User: The target is bacterial dihydrofolate reductase.

Target sequence: MYLIAAVDQNWAIGYQNKLLARISPDLKRFKALTLGHPVLLGRKTLETFPGGKPLPGRQNYILSTNPDYKVENAVVLHSLEEAKAVCPADTFVIGGGQVYRAALDWCDTAYITKIHASFEADAWFPNLDDLPEWELAEEEPVLEDGGLSFHYATYRRKG

Starting minibinder sequence: QSVYEQMTPKDRKKYLKVSKELDFWYDLYWKHDKNPGSISEKQRAELLKQHDKRRDKHMDLMWDIRKRIEKRNNQ

Predicted structure:
């Protein structure tokens, strides 16, 4: 399985259920990487999508401990054990912070957009640079959009 | 107070228009997704493209609206 996220210099991913930045090239890249793949996300992340609606062109798996939670055009999973059993090997984990932490051990690759700024935040991605089982495998050149510098990094699990 | 409640009347009007356009293409995409063979794969890809265009427009609008609200609240 894969992880995909955009993080600031402190590995922050969000503030008050909002993205830290709007970067059009990164949204295009996210779409290109995830299209045709299953995606796994928490209910709070789904609620940040326009209209609270699942992503077309992808099988959406929504993680919620509420047995009565229902979403049209998605599959609701009620536990981490169920998510691990049901989600295909080519699934992208797309957030939020709790789902990233829970699924980290299931994944072998992380597609990380590194934003060259620090923002006020209340949600984080696990700092892969601090984890000995993960290594920085590839980095792409620095890009700019709307006054923000960023670059793409690929992390891989060792062994 | 919700983001919608903090919008100006001008921003609300634009938000509702963009949301209606997104809902139209979203509903059309999933109508055909639930009925395999109702359209070709090329037509399905076009519906996805039209939906994604409105999704991007909605995200851009909400980003701009939230920035305007933030600026007003900070004076």
């Amino acid at each position: 399985m894969y992880l995909i996220a955009a993080v600031d210099q402190n590995w922050a991913i969000g503030y008050q259920n909002k993205l830290l930045a709007r970067i059009s090239p990164d949204l295009k890249r996210f779409k290109a990487l995830t299209l045709g793949h299953p995606v796994l996300l928490g209910r709070k992340t789904l609620e940040t999508f326009p209209g609270g609606k699942p992503l077309p062109g992808r099988q959406n798996y929504i993680l919620s401990t509420n047995p009565d939670y229902k979403v049209e055009n998605a599959v609701v999973l009620h536990s981490l054990e169920e998510a691990k059993a049901v989600c295909p090997a080519d699934t992208f984990v797309i957030g939020g912070g709790q789902v990233y932490r829970a699924a980290l051990d299931w994944c072998d690759t992380a597609y990380i957009t590194k934003i060259h700024a620090s923002f006020e935040a209340d949600a984080w991605f696990p700092n892969l640079d601090d984890l000995p089982e993960w290594e920085l495998a590839e980095e792409e050149p620095v890009l700019e959009d709307g006054g923000l510098s960023f670059h793409y990094a690929t992390y891989r699990r060792k062994g | 107070q919700s983001v919608y409640e903090q919008m100006t009347p001008k921003d609300r009007k634009k938000y509702l228009k963009v949301s209606k356009e997104l809902d139209f293409w979203y509903d059309l995409y999933w109508k055909h997704d639930k009925n395999p063979g109702s359209i070709s794969e090329k037509q399905r890809a076009e519906l996805l493209k039209q939906h994604d265009k409105r999704r991007d427009k909605h995200m851009d609008l909400m980003w701009d609206i939230r920035k305007r609200i933030e600026k007003r609240n900070n004076q």

Advisor: Every structure and binding outcome here is computed rather than measured.

User: Should the binder mutation R66D go into the affinity-maturation round?

Advisor: Yes; it is predicted to boost binding. The starting design has no reliable placement on the target, whereas this variant docks with Asp66, in the binder's second helix, forming a salt bridge to the target's Lys18 and resting against it. Reversing the charge plausibly turns repulsion into attraction. The variant becomes the current lead.

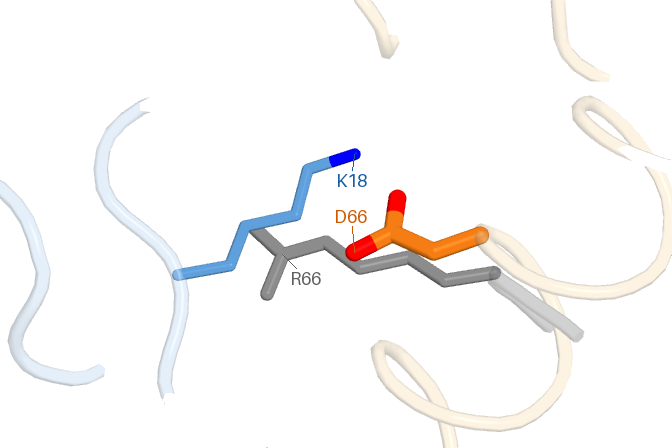
R66D is shown with target Lys18, with the old side chain in gray, the new one in orange and the target residue in blue. Each close-up shows one of several predicted models, with close polar atoms joined by dashes; some don't hold up in repeat predictions, and the text doesn't count them.

User: Which direction does binding move with Y29W?

Advisor: Downward, in the prediction. Tyr29, in the binder's first helix, lies against target Pro56 and hydrogen bonds to the backbone of target Gly57. Tryptophan touches both but loses that bond. The binder also shifts, and its Tyr26 loses a hydrogen bond to target Asn73, suggesting that the larger ring fits poorly. Tyr29 stays.

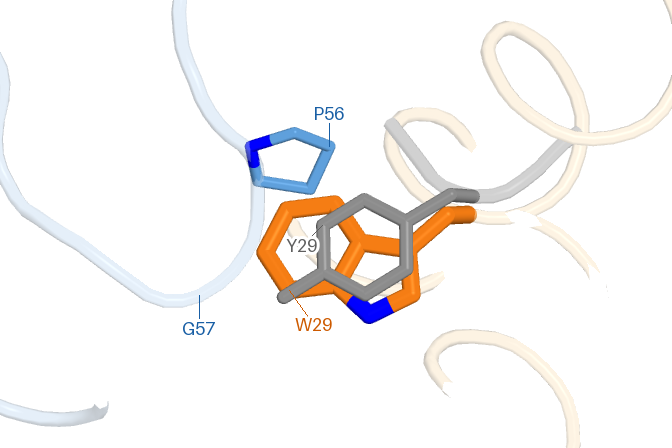
Y29W is shown with target Pro56 and Gly57.

User: Is the W63M variant expected to keep, gain or lose binding?

Advisor: It is expected to lose a great deal. Trp63, in the binder's second helix, covers Leu20, Ala21 and Arg22 in a target loop. With methionine, the binder has no dependable docked position. A slim, flexible chain probably cannot replace the broad surface of the indole ring, so Trp63 stays.

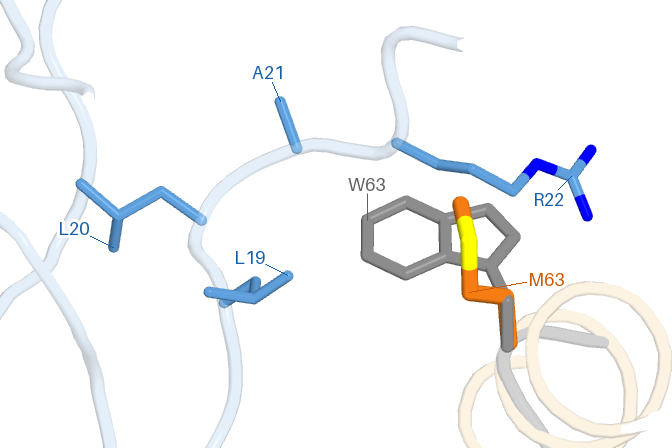
W63M is overlaid on the earlier design's pose, with target Leu19, Leu20, Ala21 and Arg22.

User: What does Y26F do to binding?

Advisor: It sharply weakens predicted binding. In the binder's first helix, Tyr26 sits against target Lys53 and Pro56 and hydrogen bonds to target Asn73. Phenylalanine lacks only the hydroxyl, yet the variant cannot be placed with confidence. That points to the hydroxyl as an important anchor, and the current lead keeps it.

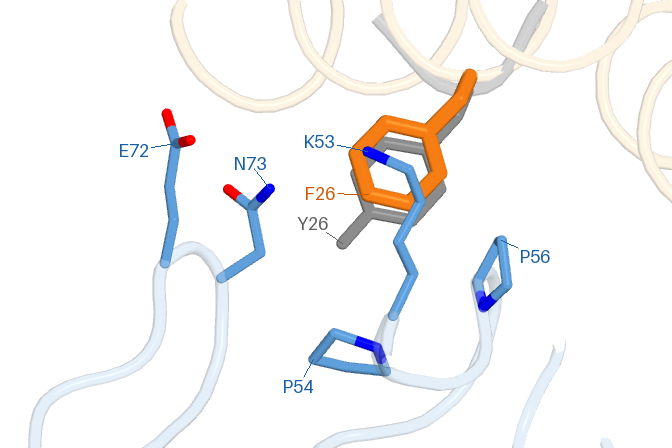
Y26F is overlaid on the earlier design's pose, with target Lys53, Pro54, Pro56, Glu72 and Asn73.

User: Should M59Q and D64L go into the affinity-maturation round together?

Advisor: No; the pair is predicted to undermine binding severely. In the binder's second helix, Met59 nestles against target Leu27 and Pro50, while Asp64 only grazes target Arg22. The variant has no convincing binding mode. Glutamine may be too polar for that greasy patch, and leucine removes a negative charge near an arginine, but this trial cannot separate the effects. Neither is kept.

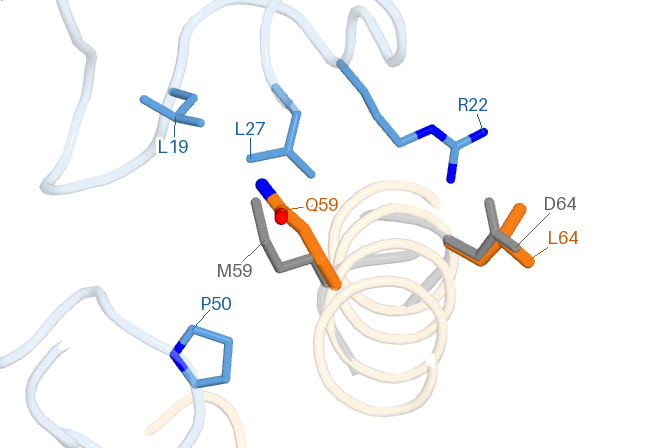
M59Q and D64L are overlaid on the earlier design's pose, with target Leu19, Arg22, Leu27 and Pro50.

User: Which way does binding move with K34Q?

Advisor: Downward, as modelled. Lys34, in the binder's first helix, makes a salt bridge with target Glu72 and a hydrogen bond to target Asn73. With glutamine, the docking becomes uncertain. An amide can still hydrogen bond, so the missing positive charge is the likely cause. Lys34 stays.

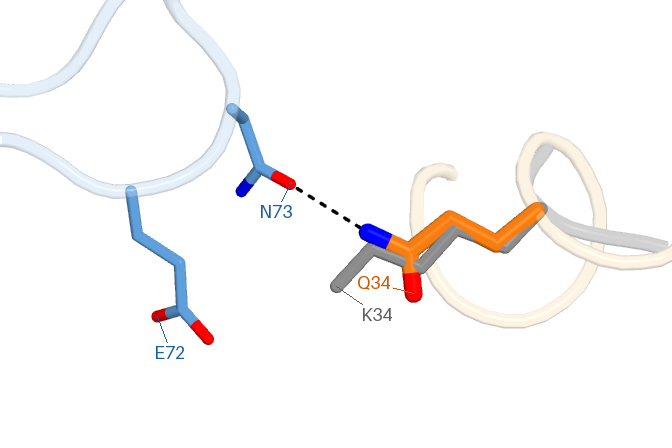
K34Q is shown with target Glu72 and Asn73.

User: Is M59R likely to keep, gain or lose binding?

Advisor: It is predicted to lose binding by a wide margin. Where the binder's Met59 meets target Leu27 and Pro50, arginine yields no trustworthy arrangement. This mutation comes alone, so position 59 matters in itself. Both replacements fit the idea that this patch prefers a nonpolar partner, and methionine remains.

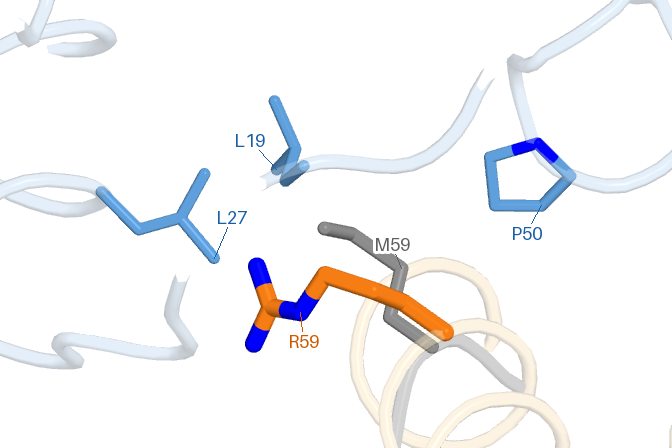
M59R is overlaid on the earlier design's pose, with target Leu19, Leu27 and Pro50.

User: What does H58Y do to binding?

Advisor: It strengthens predicted binding. At this position in the binder's second helix, both histidine and tyrosine lean on target Pro50. Elsewhere, binder Asp66 stops packing against target Lys18. Tyrosine rings often pair well with proline, but the contacts do not clearly explain the gain. H58Y joins R66D in the current lead.

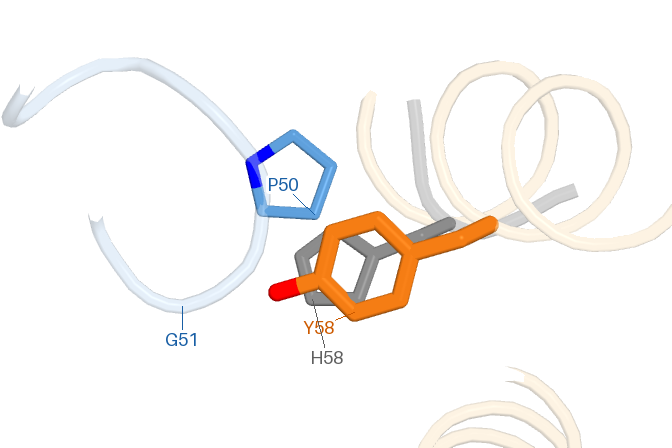
H58Y is shown with target Pro50 and Gly51.

User: Does H51Y belong in the affinity-maturation round?

Advisor: It is optional; predicted binding is about the same. His51, in the binder's second helix, touches target Pro56, and tyrosine does likewise, so either ring appears adequate. Binder Asp66 regains its packing against target Lys18 without evident benefit. The current lead keeps His51.

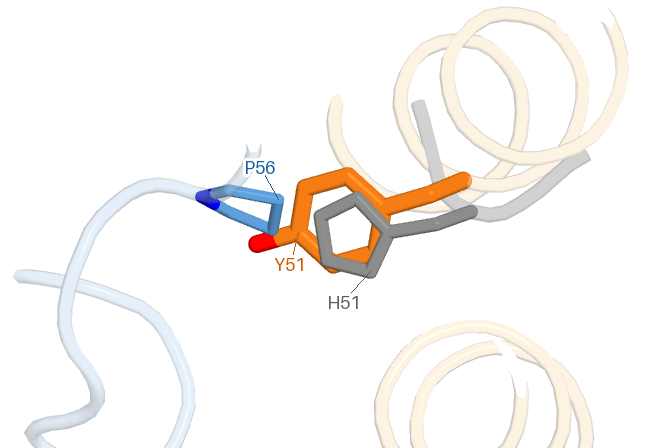
H51Y is shown with target Pro56.

User: Which direction does binding move with Y4F and R55F together?

Advisor: Upward, by prediction. Position 4, in a binder loop, makes no lasting target contact with either residue. In the second helix, Arg55 touches target Pro50, while Phe55 also reaches the target's Leu27 and Leu55. Binder Trp63 picks up contact with target Leu20 as well. Filling a hydrophobic patch at binder position 55 is the likelier explanation, though neither mutation is tested alone. Both enter the current lead.

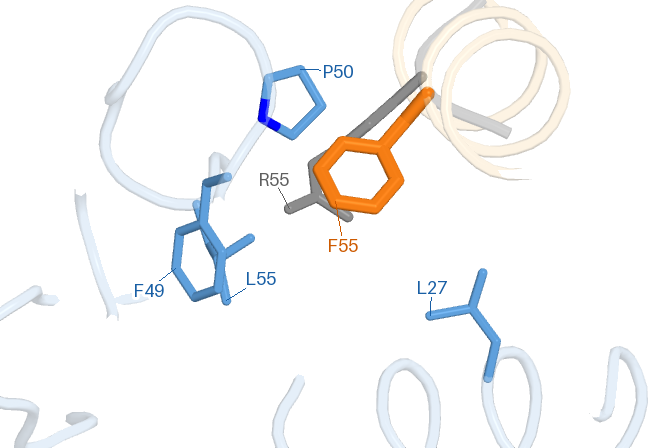
R55F is shown with target Leu27, Phe49, Pro50 and Leu55.

User: Would the L22F variant be expected to keep, gain or lose binding?

Advisor: It is expected to gain binding. Leu22, in the binder's first helix, contacts target Pro50, as does phenylalanine. Hydrogen bonds to the target backbone appear elsewhere, from binder Tyr26 to Pro54 and from binder Tyr58 to Gly51. The larger ring may help seat both helices against this loop. L22F is carried forward.

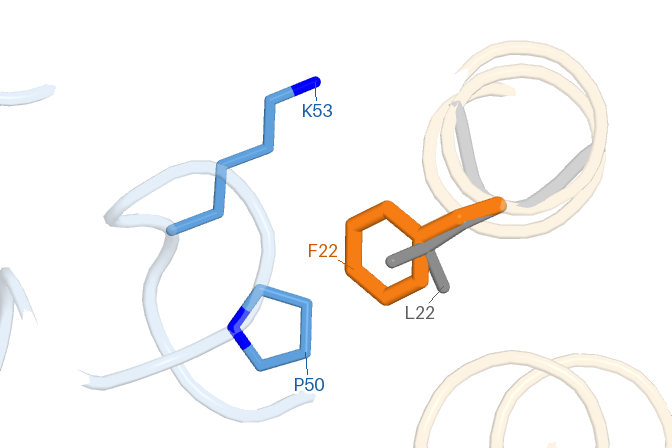
L22F is shown with target Pro50 and Lys53.

User: What does D23N do to binding?

Advisor: Nothing notable; computed binding holds steady. Asp23, in the binder's first helix, forms a salt bridge with target Lys53, and asparagine replaces it with a hydrogen bond. A neutral polar partner seems sufficient for this lysine. The current lead retains Asp23.

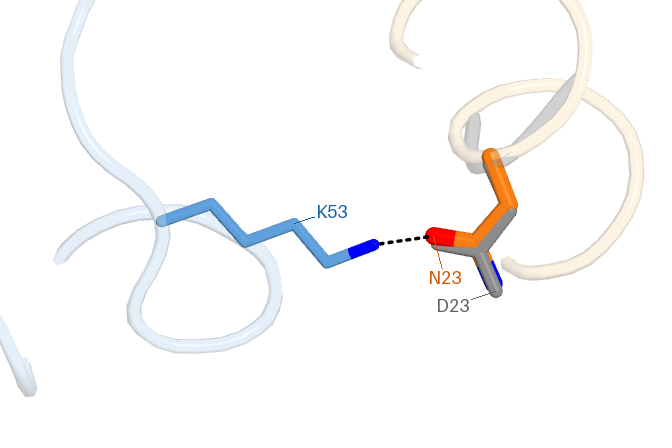
D23N is shown with target Lys53.

User: Should K10E go into the affinity-maturation round?

Advisor: It is optional; modelled binding seems unaffected. Neither lysine nor glutamate at this site in the binder's first helix has a consistent target contact, which probably explains why the charge reversal is tolerated. Packing between binder Asp66 and target Lys18 drops away at no apparent cost. The mutation is not adopted.

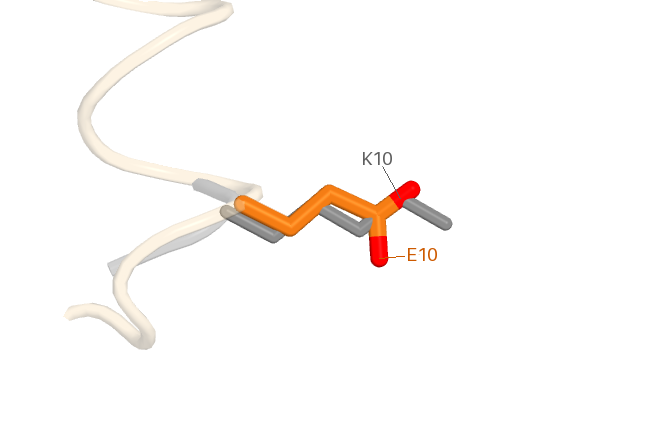
K10E is shown with no target residue near enough to draw.

User: Where does binding move with the reversion Y58H?

Advisor: Nowhere; the prediction stays about flat. Histidine still rests on target Pro50 but gives up the hydrogen bond to the backbone of target Gly51, while binder Phe55 gains contact with target Phe49. Tyrosine's earlier advantage may depend on its surroundings, now that the binder's Phe22 and Phe55 meet the same proline. Tyr58 remains in the current lead.

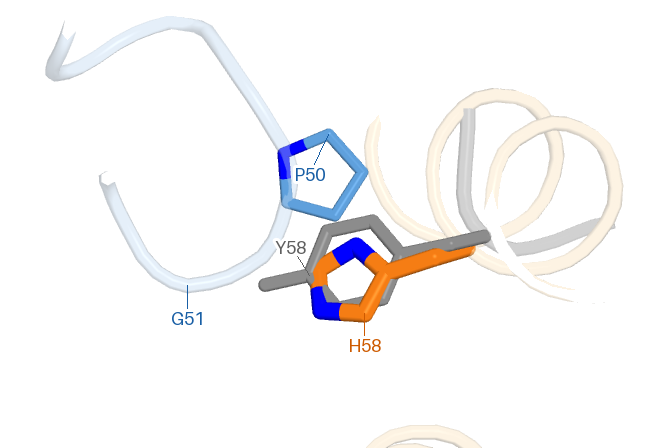
Y58H is shown with target Pro50 and Gly51.

User: Is a variant with K34R and F55Y expected to keep, gain or lose binding?

Advisor: It is expected to lose binding heavily. Binder Arg34 preserves lysine's salt bridge to target Glu72 and hydrogen bond to target Asn73. Binder Tyr55 still touches the target's Pro50 and Leu55 but trades Leu27 for Lys31, and binder Tyr58 loses its bond to target Gly51. A hydroxyl may be unwelcome in the hydrophobic patch, although a cost from arginine cannot be excluded. Neither mutation is kept.

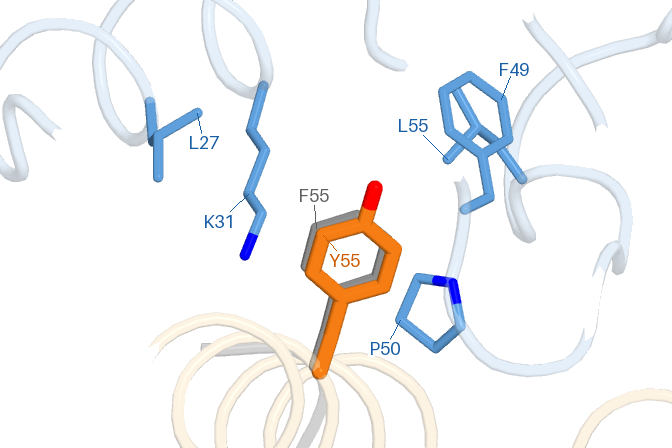
F55Y is shown with target Leu27, Lys31, Phe49, Pro50 and Leu55.

User: What does F55I do to binding?

Advisor: Very little; predicted binding holds. Isoleucine keeps contact with target Pro50 and exchanges the target's Leu27 and Leu55 for Pro56. Binder Phe22 now touches target Lys53, and binder Asp52 forms a salt bridge with target Lys31. Meanwhile, binder Asp23 loses its salt bridge to target Lys53, and binder Tyr26 loses its contacts with target Pro54 and Pro56. These changes seem to balance, suggesting that nonpolar character matters more here than a ring. Phe55 stays.

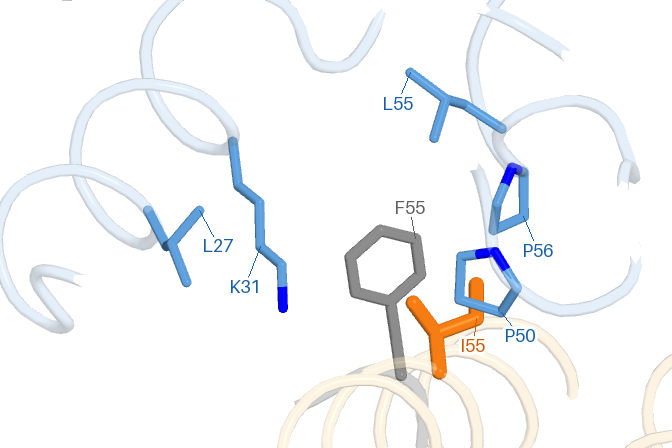
F55I is shown with target Leu27, Lys31, Pro50, Leu55 and Pro56.

User: Which design is best overall?

Advisor: The best carries Y4F, L22F, R55F, H58Y and R66D. It is predicted to bind far better than the start, with a confidently modelled interface.

Final sequence: QSVFEQMTPKDRKKYLKVSKEFDFWYDLYWKHDKNPGSISEKQRAELLKQHDKRFDKYMDLMWDIDKRIEKRNNQ

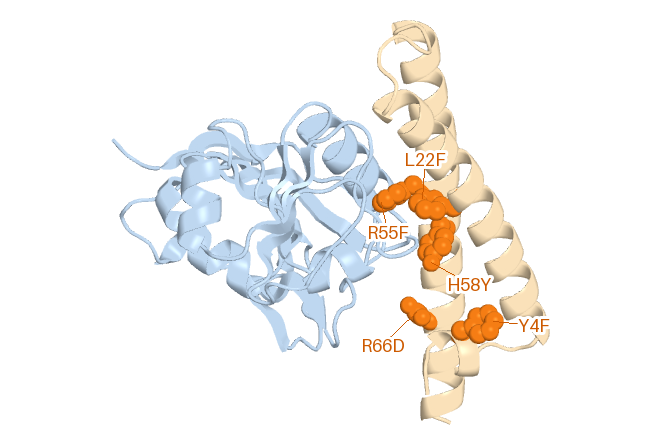
The whole final complex is shown with the target in pale blue, the binder in pale orange and the side chains that differ from the start as orange spheres.

User: What does this target want from a binder?

Advisor: The predictions favor aromatic and nonpolar side chains around the target loop bearing Pro50 and Pro56. The binder's Phe22, Phe55, Tyr58 and Met59 gather at the first proline, and its Tyr26, Tyr29, Trp30, Leu48 and His51 at the second. Binder positions 26 and 29 do best with tyrosine, probably because it both packs and hydrogen bonds, and position 63 favors a broad tryptophan over target Leu20 to Arg22.

Around this core, the predictions favor complementary charges, especially binder Lys34 facing target Glu72 and binder Asp66 facing target Lys18. The final model also pairs binder Asp56 with target Lys31, and binder Asp60 and Asp64 with target Arg22, though none of these is tested alone. The binder tolerates asparagine at 23, tyrosine at 51, isoleucine at 55 and, in the final setting, histidine at 58.

The changes to avoid in the binder, on these predictions, are removing the hydroxyl at 26, enlarging the ring at 29, neutralizing 34, shrinking 63 and putting a positive charge at 59 or 66. Glutamine at 59 and tyrosine at 55 also look unfavorable, although each is seen only alongside another mutation.